How does an antibody grip a surface where oily and aromatic side chains sit among charged ones, and where any polar group it covers must trade water for a new partner? That is the problem posed by the strands, loops and helix at this site on bS16, a protein of the bacterial small ribosomal subunit.

Target sequence: MLVLKFAKIGKKNMPYFRLIAVDSHKDPWGTYLENLGNYNPRSKESTLNAEKIKFWISKGAKPSASVHNLLVTKGIITAKKVSVTNISKRHKVRLDEKAKKAA

Starting antibody Fv: VH: EVQLQQSGPELVRPGASMKISCKASGYTFTSFNLNWVKQSHGKNLEWIGLITPTFDRASYNQKFKGKATLTVDKSSSTAYMELLSLTSEDSAVYYCAREGFSSKSPGGFDYWGQGTTLTVSS VL: QAVVTQESALTTSPGETVTLTCRSSTGIKFLFPLINWVQEKPDHLFTGLIGGTKNRLPGVPARFSGSLIGDKAALTITGAQTEDEAIYFCALELLSPWVFGGGTKLTVL

The predicted pose of the binder on its target:
Amino acid sequence: MLVLKFAKIGKKNMPYFRLIAVDSHKDPWGTYLENLGNYNPRSKESTLNAEKIKFWISKGAKPSASVHNLLVTKGIITAKKVSVTNISKRHKVRLDEKAKKAA
Amino acid sequence: EVQLQQSGPELVRPGASMKISCKASGYTFTSFNLNWVKQSHGKNLEWIGLITPTFDRASYNQKFKGKATLTVDKSSSTAYMELLSLTSEDSAVYYCAREGFSSKSPGGFDYWGQGTTLTVSS
Amino acid sequence: QAVVTQESALTTSPGETVTLTCRSSTGIKFLFPLINWVQEKPDHLFTGLIGGTKNRLPGVPARFSGSLIGDKAALTITGAQTEDEAIYFCALELLSPWVFGGGTKLTVL
Repeated sequence: MLVLKFAKIGKKNMPYFRLIAVDSHKDPWGTYLENLGNYNPRSKESTLNAEKIKFWISKGAKPSASVHNLLVTKGIITAKKVSVTNISKRHKVRLDEKAKKAA
Repeated sequence: EVQLQQSGPELVRPGASMKISCKASGYTFTSFNLNWVKQSHGKNLEWIGLITPTFDRASYNQKFKGKATLTVDKSSSTAYMELLSLTSEDSAVYYCAREGFSSKSPGGFDYWGQGTTLTVSS
Repeated sequence: QAVVTQESALTTSPGETVTLTCRSSTGIKFLFPLINWVQEKPDHLFTGLIGGTKNRLPGVPARFSGSLIGDKAALTITGAQTEDEAIYFCALELLSPWVFGGGTKLTVL
């Protein structure tokens, strides 16, 4: 499964991220496919290669939730942002269903 | 054991084309990118480009677009670089190098071929 | 275009600790590069030493370590040995292309 994800780089208490295309299979020899850019989560500065990113998305690569949201913020893709906590979404749906039934 | 075995030295005329091979063994060929590097006068290293064997996708240094073409044959675990319209400035040693790491930690050029010496003479 | 600068030559003695450095004209901190270190010995024998700035590659002796110190990358050899006499290149990934330094000739006397 192809994914676009952040790889941590930089100092221990001051992480920077590299955006990479990777095969998500757990291979101890590595599955890195391409460097797509860099991101500083503190400053929000980034350098992103939109052509490479769109190429991998066109090949079926799935951005992680945080990558997806960055790509939306930077205008590289047009979509709604997603929650980074999937359990919260499922829990909220169950609470809404219970509230409807109780009424 | 990871090995990258390159084709032997070549002496070619100006204007000719030639293809350098890099045969990989000791690892899963489609799991790693291969990079190509030029060394001029035994000193300067220049990155030519890389190829992602799974998708047959090449990315080039702008300086080498139109000069170099990178391909792979997955069935033989072999990468190729074709150099076109050769001049004396193309005389150099050329290397293939594996970009190795796990998905946890992107790594560097871990294994290198032995180099292929290209001499372009009139 | 980024220019990557290394010391042209360094001299050390067996058992000494020596540090090689690698700078980018645009600054390493603000470019977030991945840094590779490679060793060239006679007859064009290239061996990867360090990838991802600090990750020692397979089969590399423990005396080699990589780090990021301020705005430069560093390769440290703790307890240099005579067989460490070689040329050492750093390579910085600046999104594309990779940029190599000019190499540092290390002499071990």

Residues are numbered sequentially along each chain, not by an antibody scheme. Each variant is compared with the baseline, the best design so far. However believable, the structures and binding effects here are computed, not measured.

## Heavy-chain F32E + F55S

What happens when heavy-chain F32E + F55S replaces two aromatic rings with polar groups?

Prediction: Binding is weaker. In the baseline, heavy-chain F55 in CDR-H2 rests against target L2 and W56, while heavy-chain F32 has no consistent partner. The variant cannot be placed reliably, and neither mutation can be blamed alone.

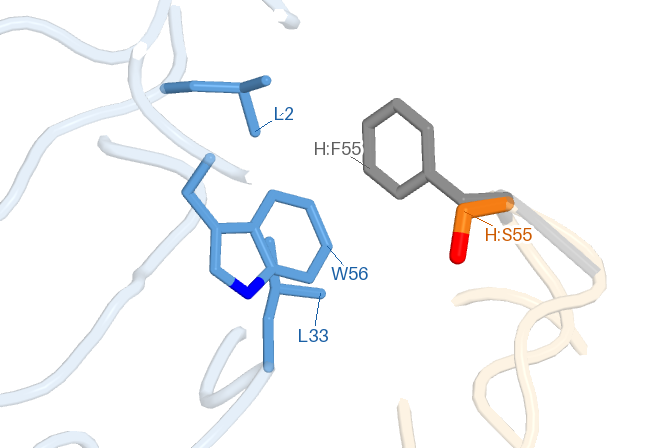
Heavy-chain F55S is overlaid on the earlier pose, with the old side chain gray, the new one orange, and target L2, L33 and W56 blue. In every panel, a dashed line is a polar contact in that particular model; a bond that most other predictions lack is treated as absent in the text.

## Light-chain L95I

Does light-chain L95I, which moves a side-chain branch in CDR-L3, matter?

Prediction: Binding is essentially unchanged, and leucine stays. Isoleucine keeps the contacts with target G37 and T47 but drops L36, suggesting some latitude in hydrophobic shape here.

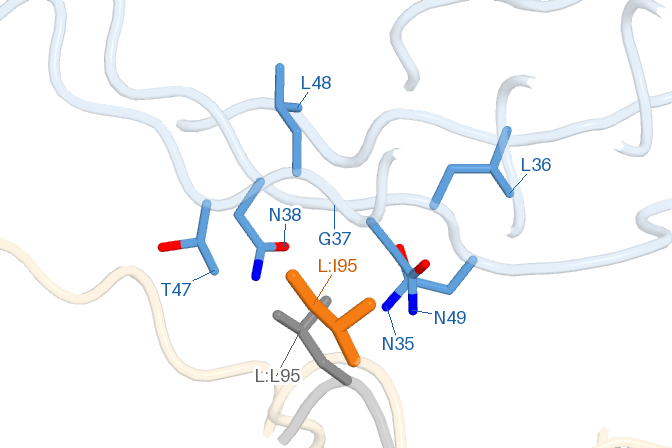
Light-chain L95I is shown with target L36, G37, T47 and their neighbors.

## Heavy-chain S59G + light-chain F32A

What comes of trimming both chains with heavy-chain S59G + light-chain F32A?

Prediction: The variant is a poorer predicted binder. It removes a hydroxyl that hydrogen-bonds to target E34 and a ring that lies against target Y16. No dependable pose emerges, and either loss could be responsible.

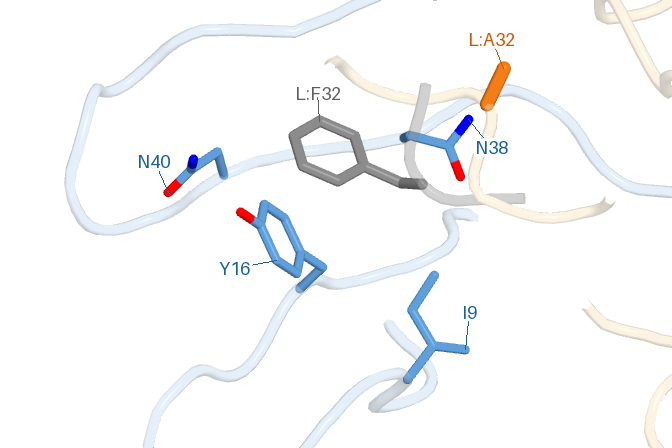
Light-chain F32A appears with target I9, Y16, N38 and N40.

## Heavy-chain F101G

How does CDR-H3 respond when heavy-chain F101G removes a whole side chain?

Prediction: Binding is stronger, and this becomes the baseline. The ring's contact with target Y32 goes, but heavy-chain S103 now hydrogen-bonds to the backbone of target W29, and heavy-chain K104 settles against that tryptophan. Glycine may give the loop room or flexibility to fit more closely.

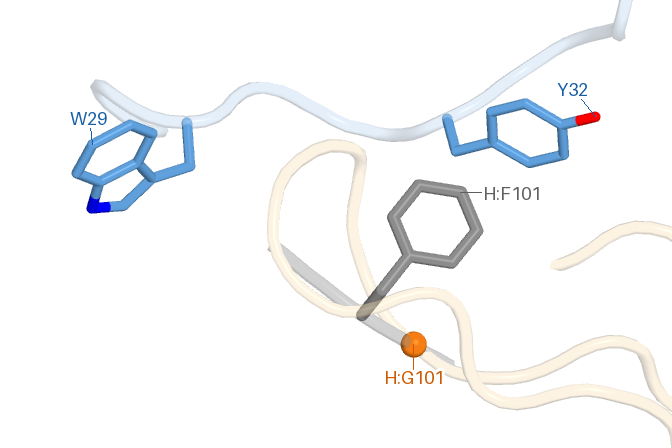
Heavy-chain F101G is drawn with target W29 and Y32.

## Heavy-chain S31R

What does the longer reach of heavy-chain S31R do in CDR-H1?

Prediction: The variant is about as likely to bind, by the model, and is not kept. Serine only grazes target T31, whereas arginine hydrogen-bonds to it, with no evident net benefit.

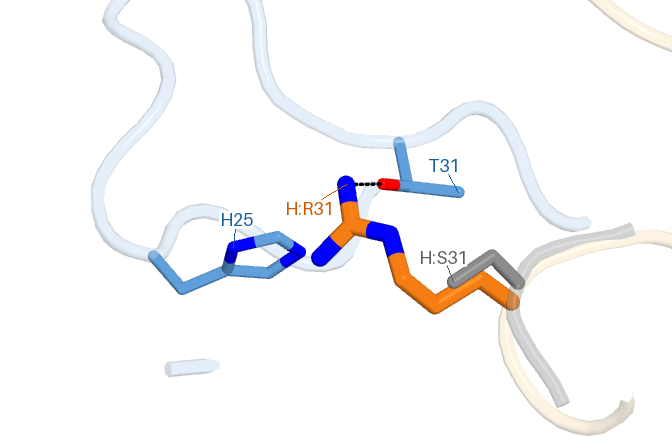
Heavy-chain S31R is shown beside target H25 and T31.

## Heavy-chain R57F

What if heavy-chain R57F exchanges a CDR-H2 charge for a ring?

Prediction: The exchange is computed to be unfavorable. Arginine forms a salt bridge with target E34 and leans on target F55 and W56. Phenylalanine touches target K52 and F55 but cannot pair with the acid, which plausibly explains the drop.

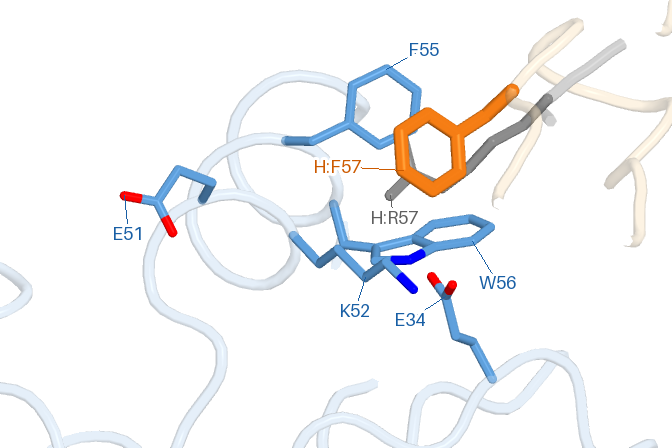
Heavy-chain R57F appears among target E34, E51, K52, F55 and W56.

## Heavy-chain N33I

How does heavy-chain N33I, a polar-to-hydrophobic swap in CDR-H1, fare?

Prediction: The variant is less likely to bind, by the model. Asparagine hydrogen-bonds to the backbone of target L33, which an isoleucine side chain cannot do. That loss is a likely cause, though the new pose is too uncertain to inspect.

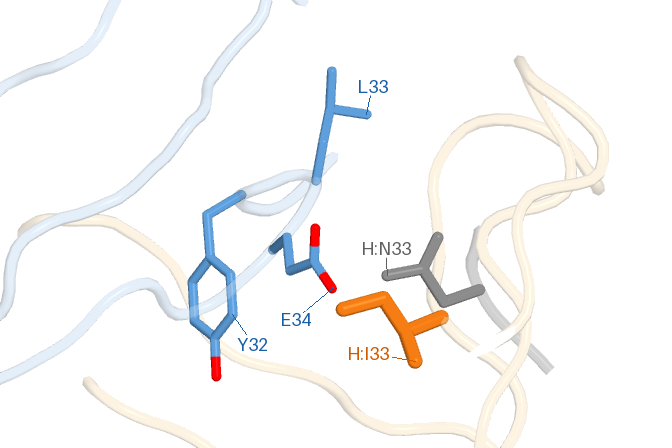
Heavy-chain N33I is drawn with target Y32, L33 and E34.

## Heavy-chain P106Y + light-chain L94Y

What follows when heavy-chain P106Y + light-chain L94Y puts a tyrosine in each CDR3?

Prediction: The result is a better predicted binder, and both mutations join the baseline. Heavy-chain Y106 meets target Y32, where proline had no lasting contact, while light-chain position 94 has no steady partner before or after. Elsewhere, the backbone of light-chain F32 gains a hydrogen bond to target R18, and light-chain E93 loses its salt bridge to that arginine. The aromatic contact may help, but neither mutation is tested alone.

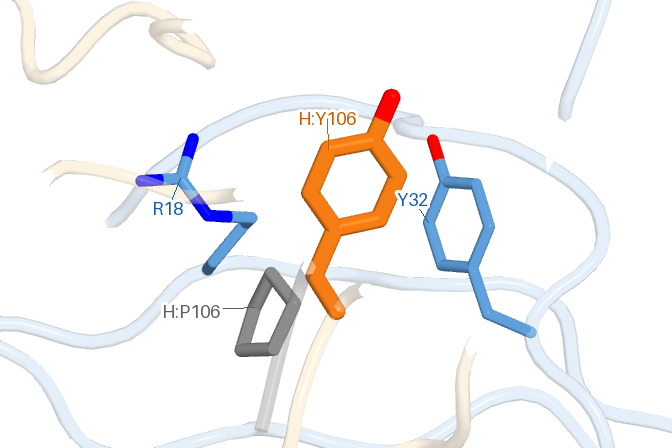
Heavy-chain P106Y is shown with target R18 and Y32.

## Heavy-chain S103R

What does heavy-chain S103R do by placing a long, charged residue in CDR-H3?

Prediction: Binding is much weaker. Serine nestles against target K5 and hydrogen-bonds to the target W29 backbone through both its hydroxyl and its own backbone. Arginine finds no stable partner and the antibody shifts, suggesting that this spot suits a small polar residue.

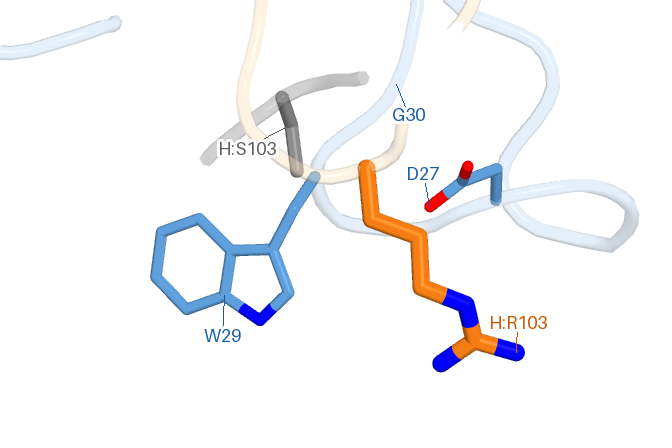
Heavy-chain S103R appears near target D27, W29 and G30, with the old binder overlaid on the new pose.

## Light-chain L34D

How does an acid in CDR-L1, light-chain L34D, affect binding?

Prediction: It is computed to be strongly unfavorable. Leucine lies against target R18 and N35. Aspartate hydrogen-bonds to target Y32 instead, forming no salt bridge with R18, and heavy-chain E99 and G101 lose their hold on Y32. The new bond apparently cannot repay the lost packing and disturbed CDR-H3.

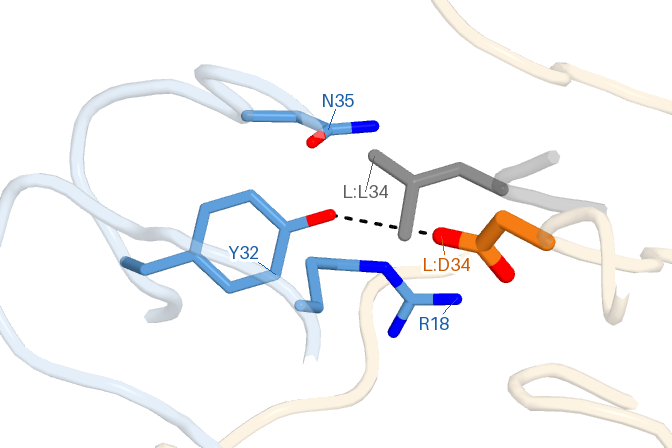
Light-chain L34D is drawn with target R18, Y32 and N35.

## Heavy-chain S102W

What happens when heavy-chain S102W adds a large aromatic surface to CDR-H3?

Prediction: This is a far poorer predicted binder. Serine touches target W29, whereas tryptophan reaches target A7, I20 and Y32. The pose moves, and the backbone hydrogen bond between heavy-chain G101 and target Y32 disappears. The added packing seems to come at the expense of the loop's fit.

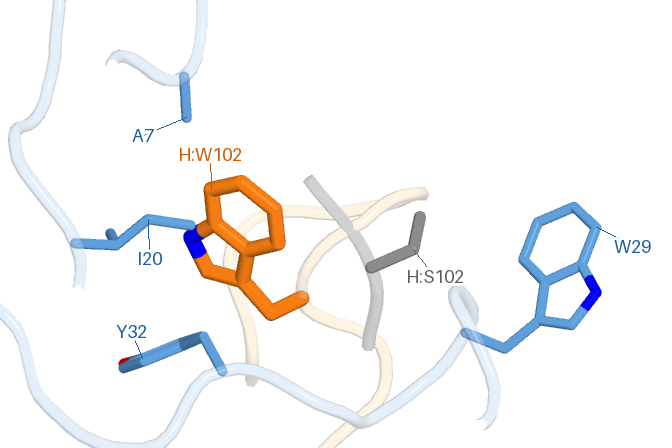
Heavy-chain S102W is shown with target A7, I20, W29 and Y32, with the old binder superimposed on the new pose.

## Heavy-chain F55S

What does heavy-chain F55S do on its own?

Prediction: Binding is far weaker. In this baseline the ring sits among target L2, F55, W56 and K59, a largely hydrophobic patch. With serine, no trustworthy pose is found, which suggests that the ring anchors CDR-H2.

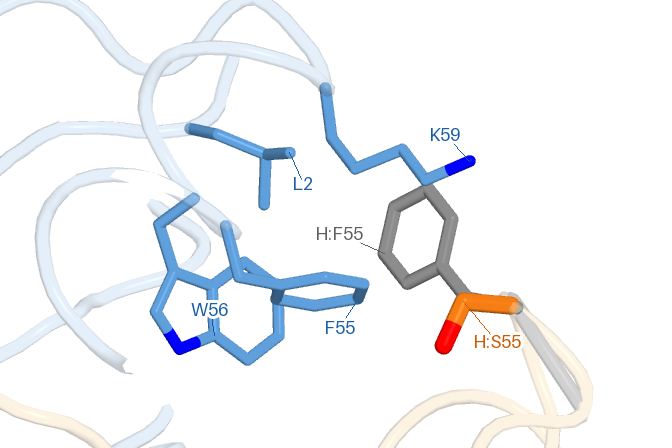
Heavy-chain F55S is overlaid on the earlier pose beside target L2, F55, W56 and K59.

## Heavy-chain E99Y

How does heavy-chain E99Y, at the base of CDR-H3, play out?

Prediction: By the model, the variant is much less likely to bind. Either residue contacts target Y32, but with tyrosine the antibody repositions, and heavy-chain G101 and S103 lose their backbone pairing with target Y32 and W29. The ring may crowd the loop.

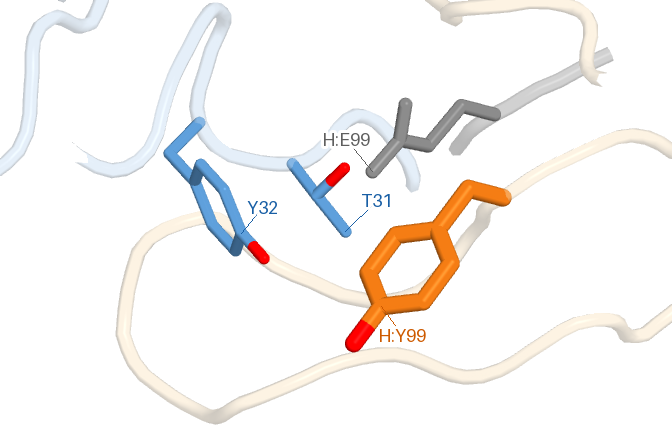
Heavy-chain E99Y appears with target T31 and Y32.

## Heavy-chain G101F

What if heavy-chain G101F brings the original ring into the current baseline?

Prediction: The reversal is computed to be highly unfavorable. Glycine pairs backbone to backbone with target Y32, which phenylalanine merely brushes. Heavy-chain S103 also loses its backbone pairing with target W29. This supports the idea that the ring obstructs the loop's close approach.

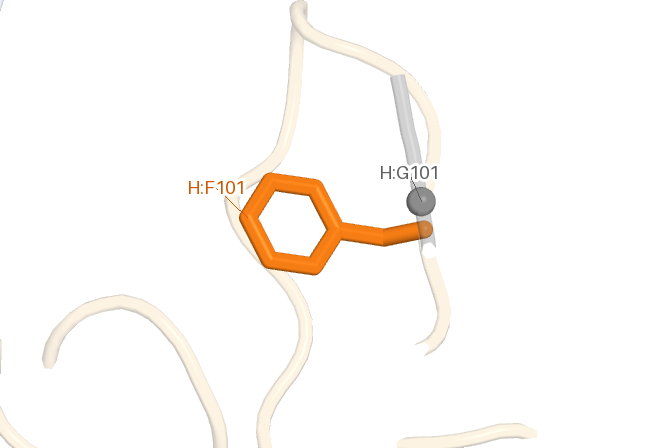
Heavy-chain G101F is shown with no target residue near enough to draw.

## Light-chain P33E

What is the effect of replacing a CDR-L1 proline through light-chain P33E?

Prediction: Binding is much weaker. Proline only skims target R18, and glutamate makes no lasting contact, so direct contacts explain little. The pose shifts and several CDR-H3 contacts vanish, perhaps because proline's rigidity shapes a loop that helps orient the antibody.

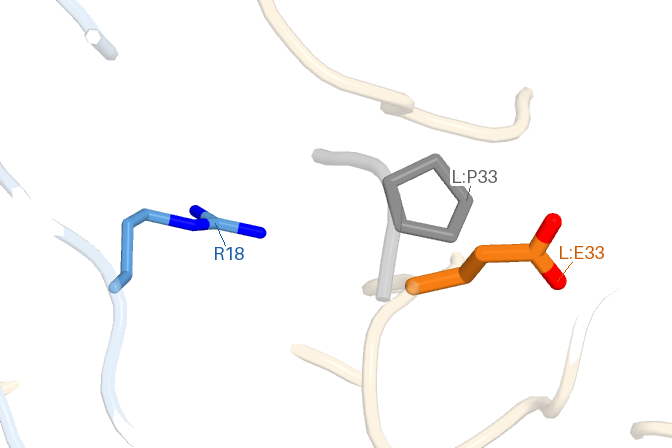
Light-chain P33E is drawn beside target R18.

## Heavy-chain K104R + light-chain L31G

How does heavy-chain K104R + light-chain L31G compare with the baseline?

Prediction: It is probably a poorer predicted binder, and is not adopted. Arginine preserves lysine's contact with target W29. Light-chain position 31 loses its backbone hydrogen bond to target N38 and only grazes Y16, while light-chain F32 loses its bond to target R18. That hints at CDR-L1, but the mutations are not separated.

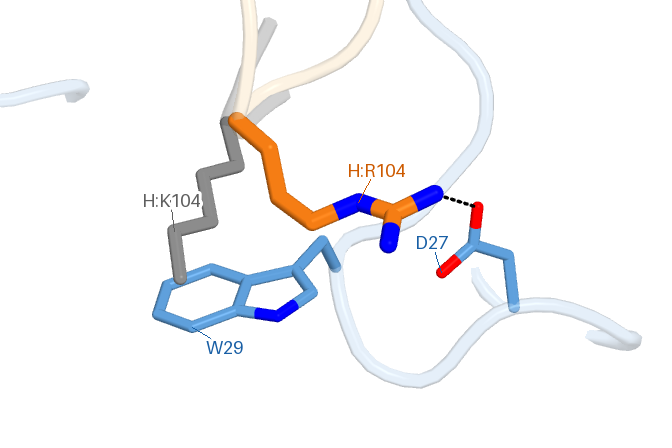
Heavy-chain K104R appears with target D27 and W29.

## Heavy-chain S31R

What does heavy-chain S31R do in the present baseline?

Prediction: Binding is stronger, and the mutation is kept. Serine makes glancing contact with target T31 and L33, whereas arginine hydrogen-bonds to target H25 and lies against it. Earlier, this mutation reached T31 and made no clear difference. The intervening tyrosine mutations may have changed how the antibody sits.

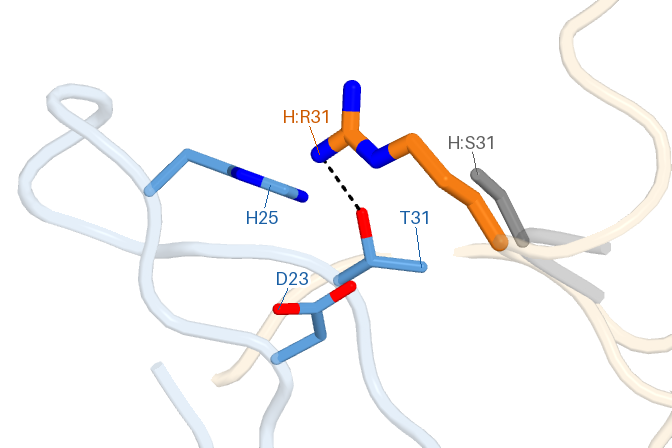
Heavy-chain S31R is shown with target D23, H25 and T31.

## What this target wants

The best design carries heavy-chain S31R + F101G + P106Y and light-chain L94Y. It is a far better predicted binder than the start, with a confidently modelled interface.

Final sequence: VH: EVQLQQSGPELVRPGASMKISCKASGYTFTRFNLNWVKQSHGKNLEWIGLITPTFDRASYNQKFKGKATLTVDKSSSTAYMELLSLTSEDSAVYYCAREGGSSKSYGGFDYWGQGTTLTVSS VL: QAVVTQESALTTSPGETVTLTCRSSTGIKFLFPLINWVQEKPDHLFTGLIGGTKNRLPGVPARFSGSLIGDKAALTITGAQTEDEAIYFCALEYLSPWVFGGGTKLTVL

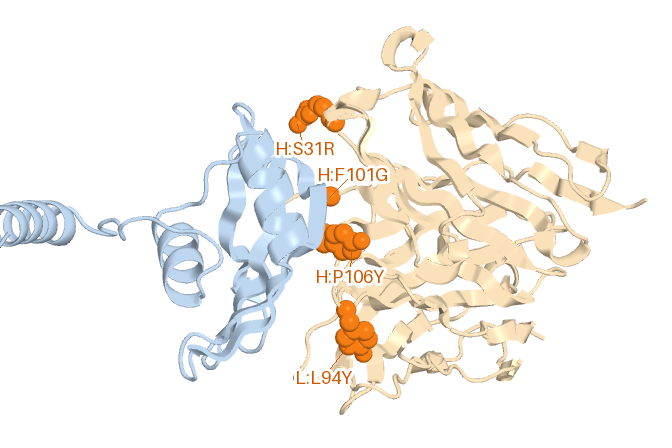
The whole final complex shows the target in pale blue, the binder in pale orange and the side chains that differ from the start as orange spheres.

The predictions favor a CDR-H3 that pairs its backbone with target Y32 and W29. That means glycine at heavy-chain 101 and small serines at 102 and 103, with heavy-chain E99 and Y106 against target Y32 and heavy-chain K104 against W29.

Elsewhere, they favor an aromatic ring at heavy-chain 55 for the patch around target W56, a positive charge at heavy-chain 57 for target E34, and an amide at heavy-chain 33 for the target L33 backbone. Arginine at heavy-chain 31 appears to help when it reaches target H25. Hydrophobic light-chain F32, L34 and L95 cover the target's strands, with isoleucine tolerated at 95 and proline preferred over glutamate at light-chain 33.

The predictions argue against large replacements at heavy-chain 99 and 101 to 103, acids at light-chain 33 and 34, and serine in place of the heavy-chain 55 ring. Here a new side-chain contact is not expected to pay if it costs CDR-H3 its backbone hydrogen bonds.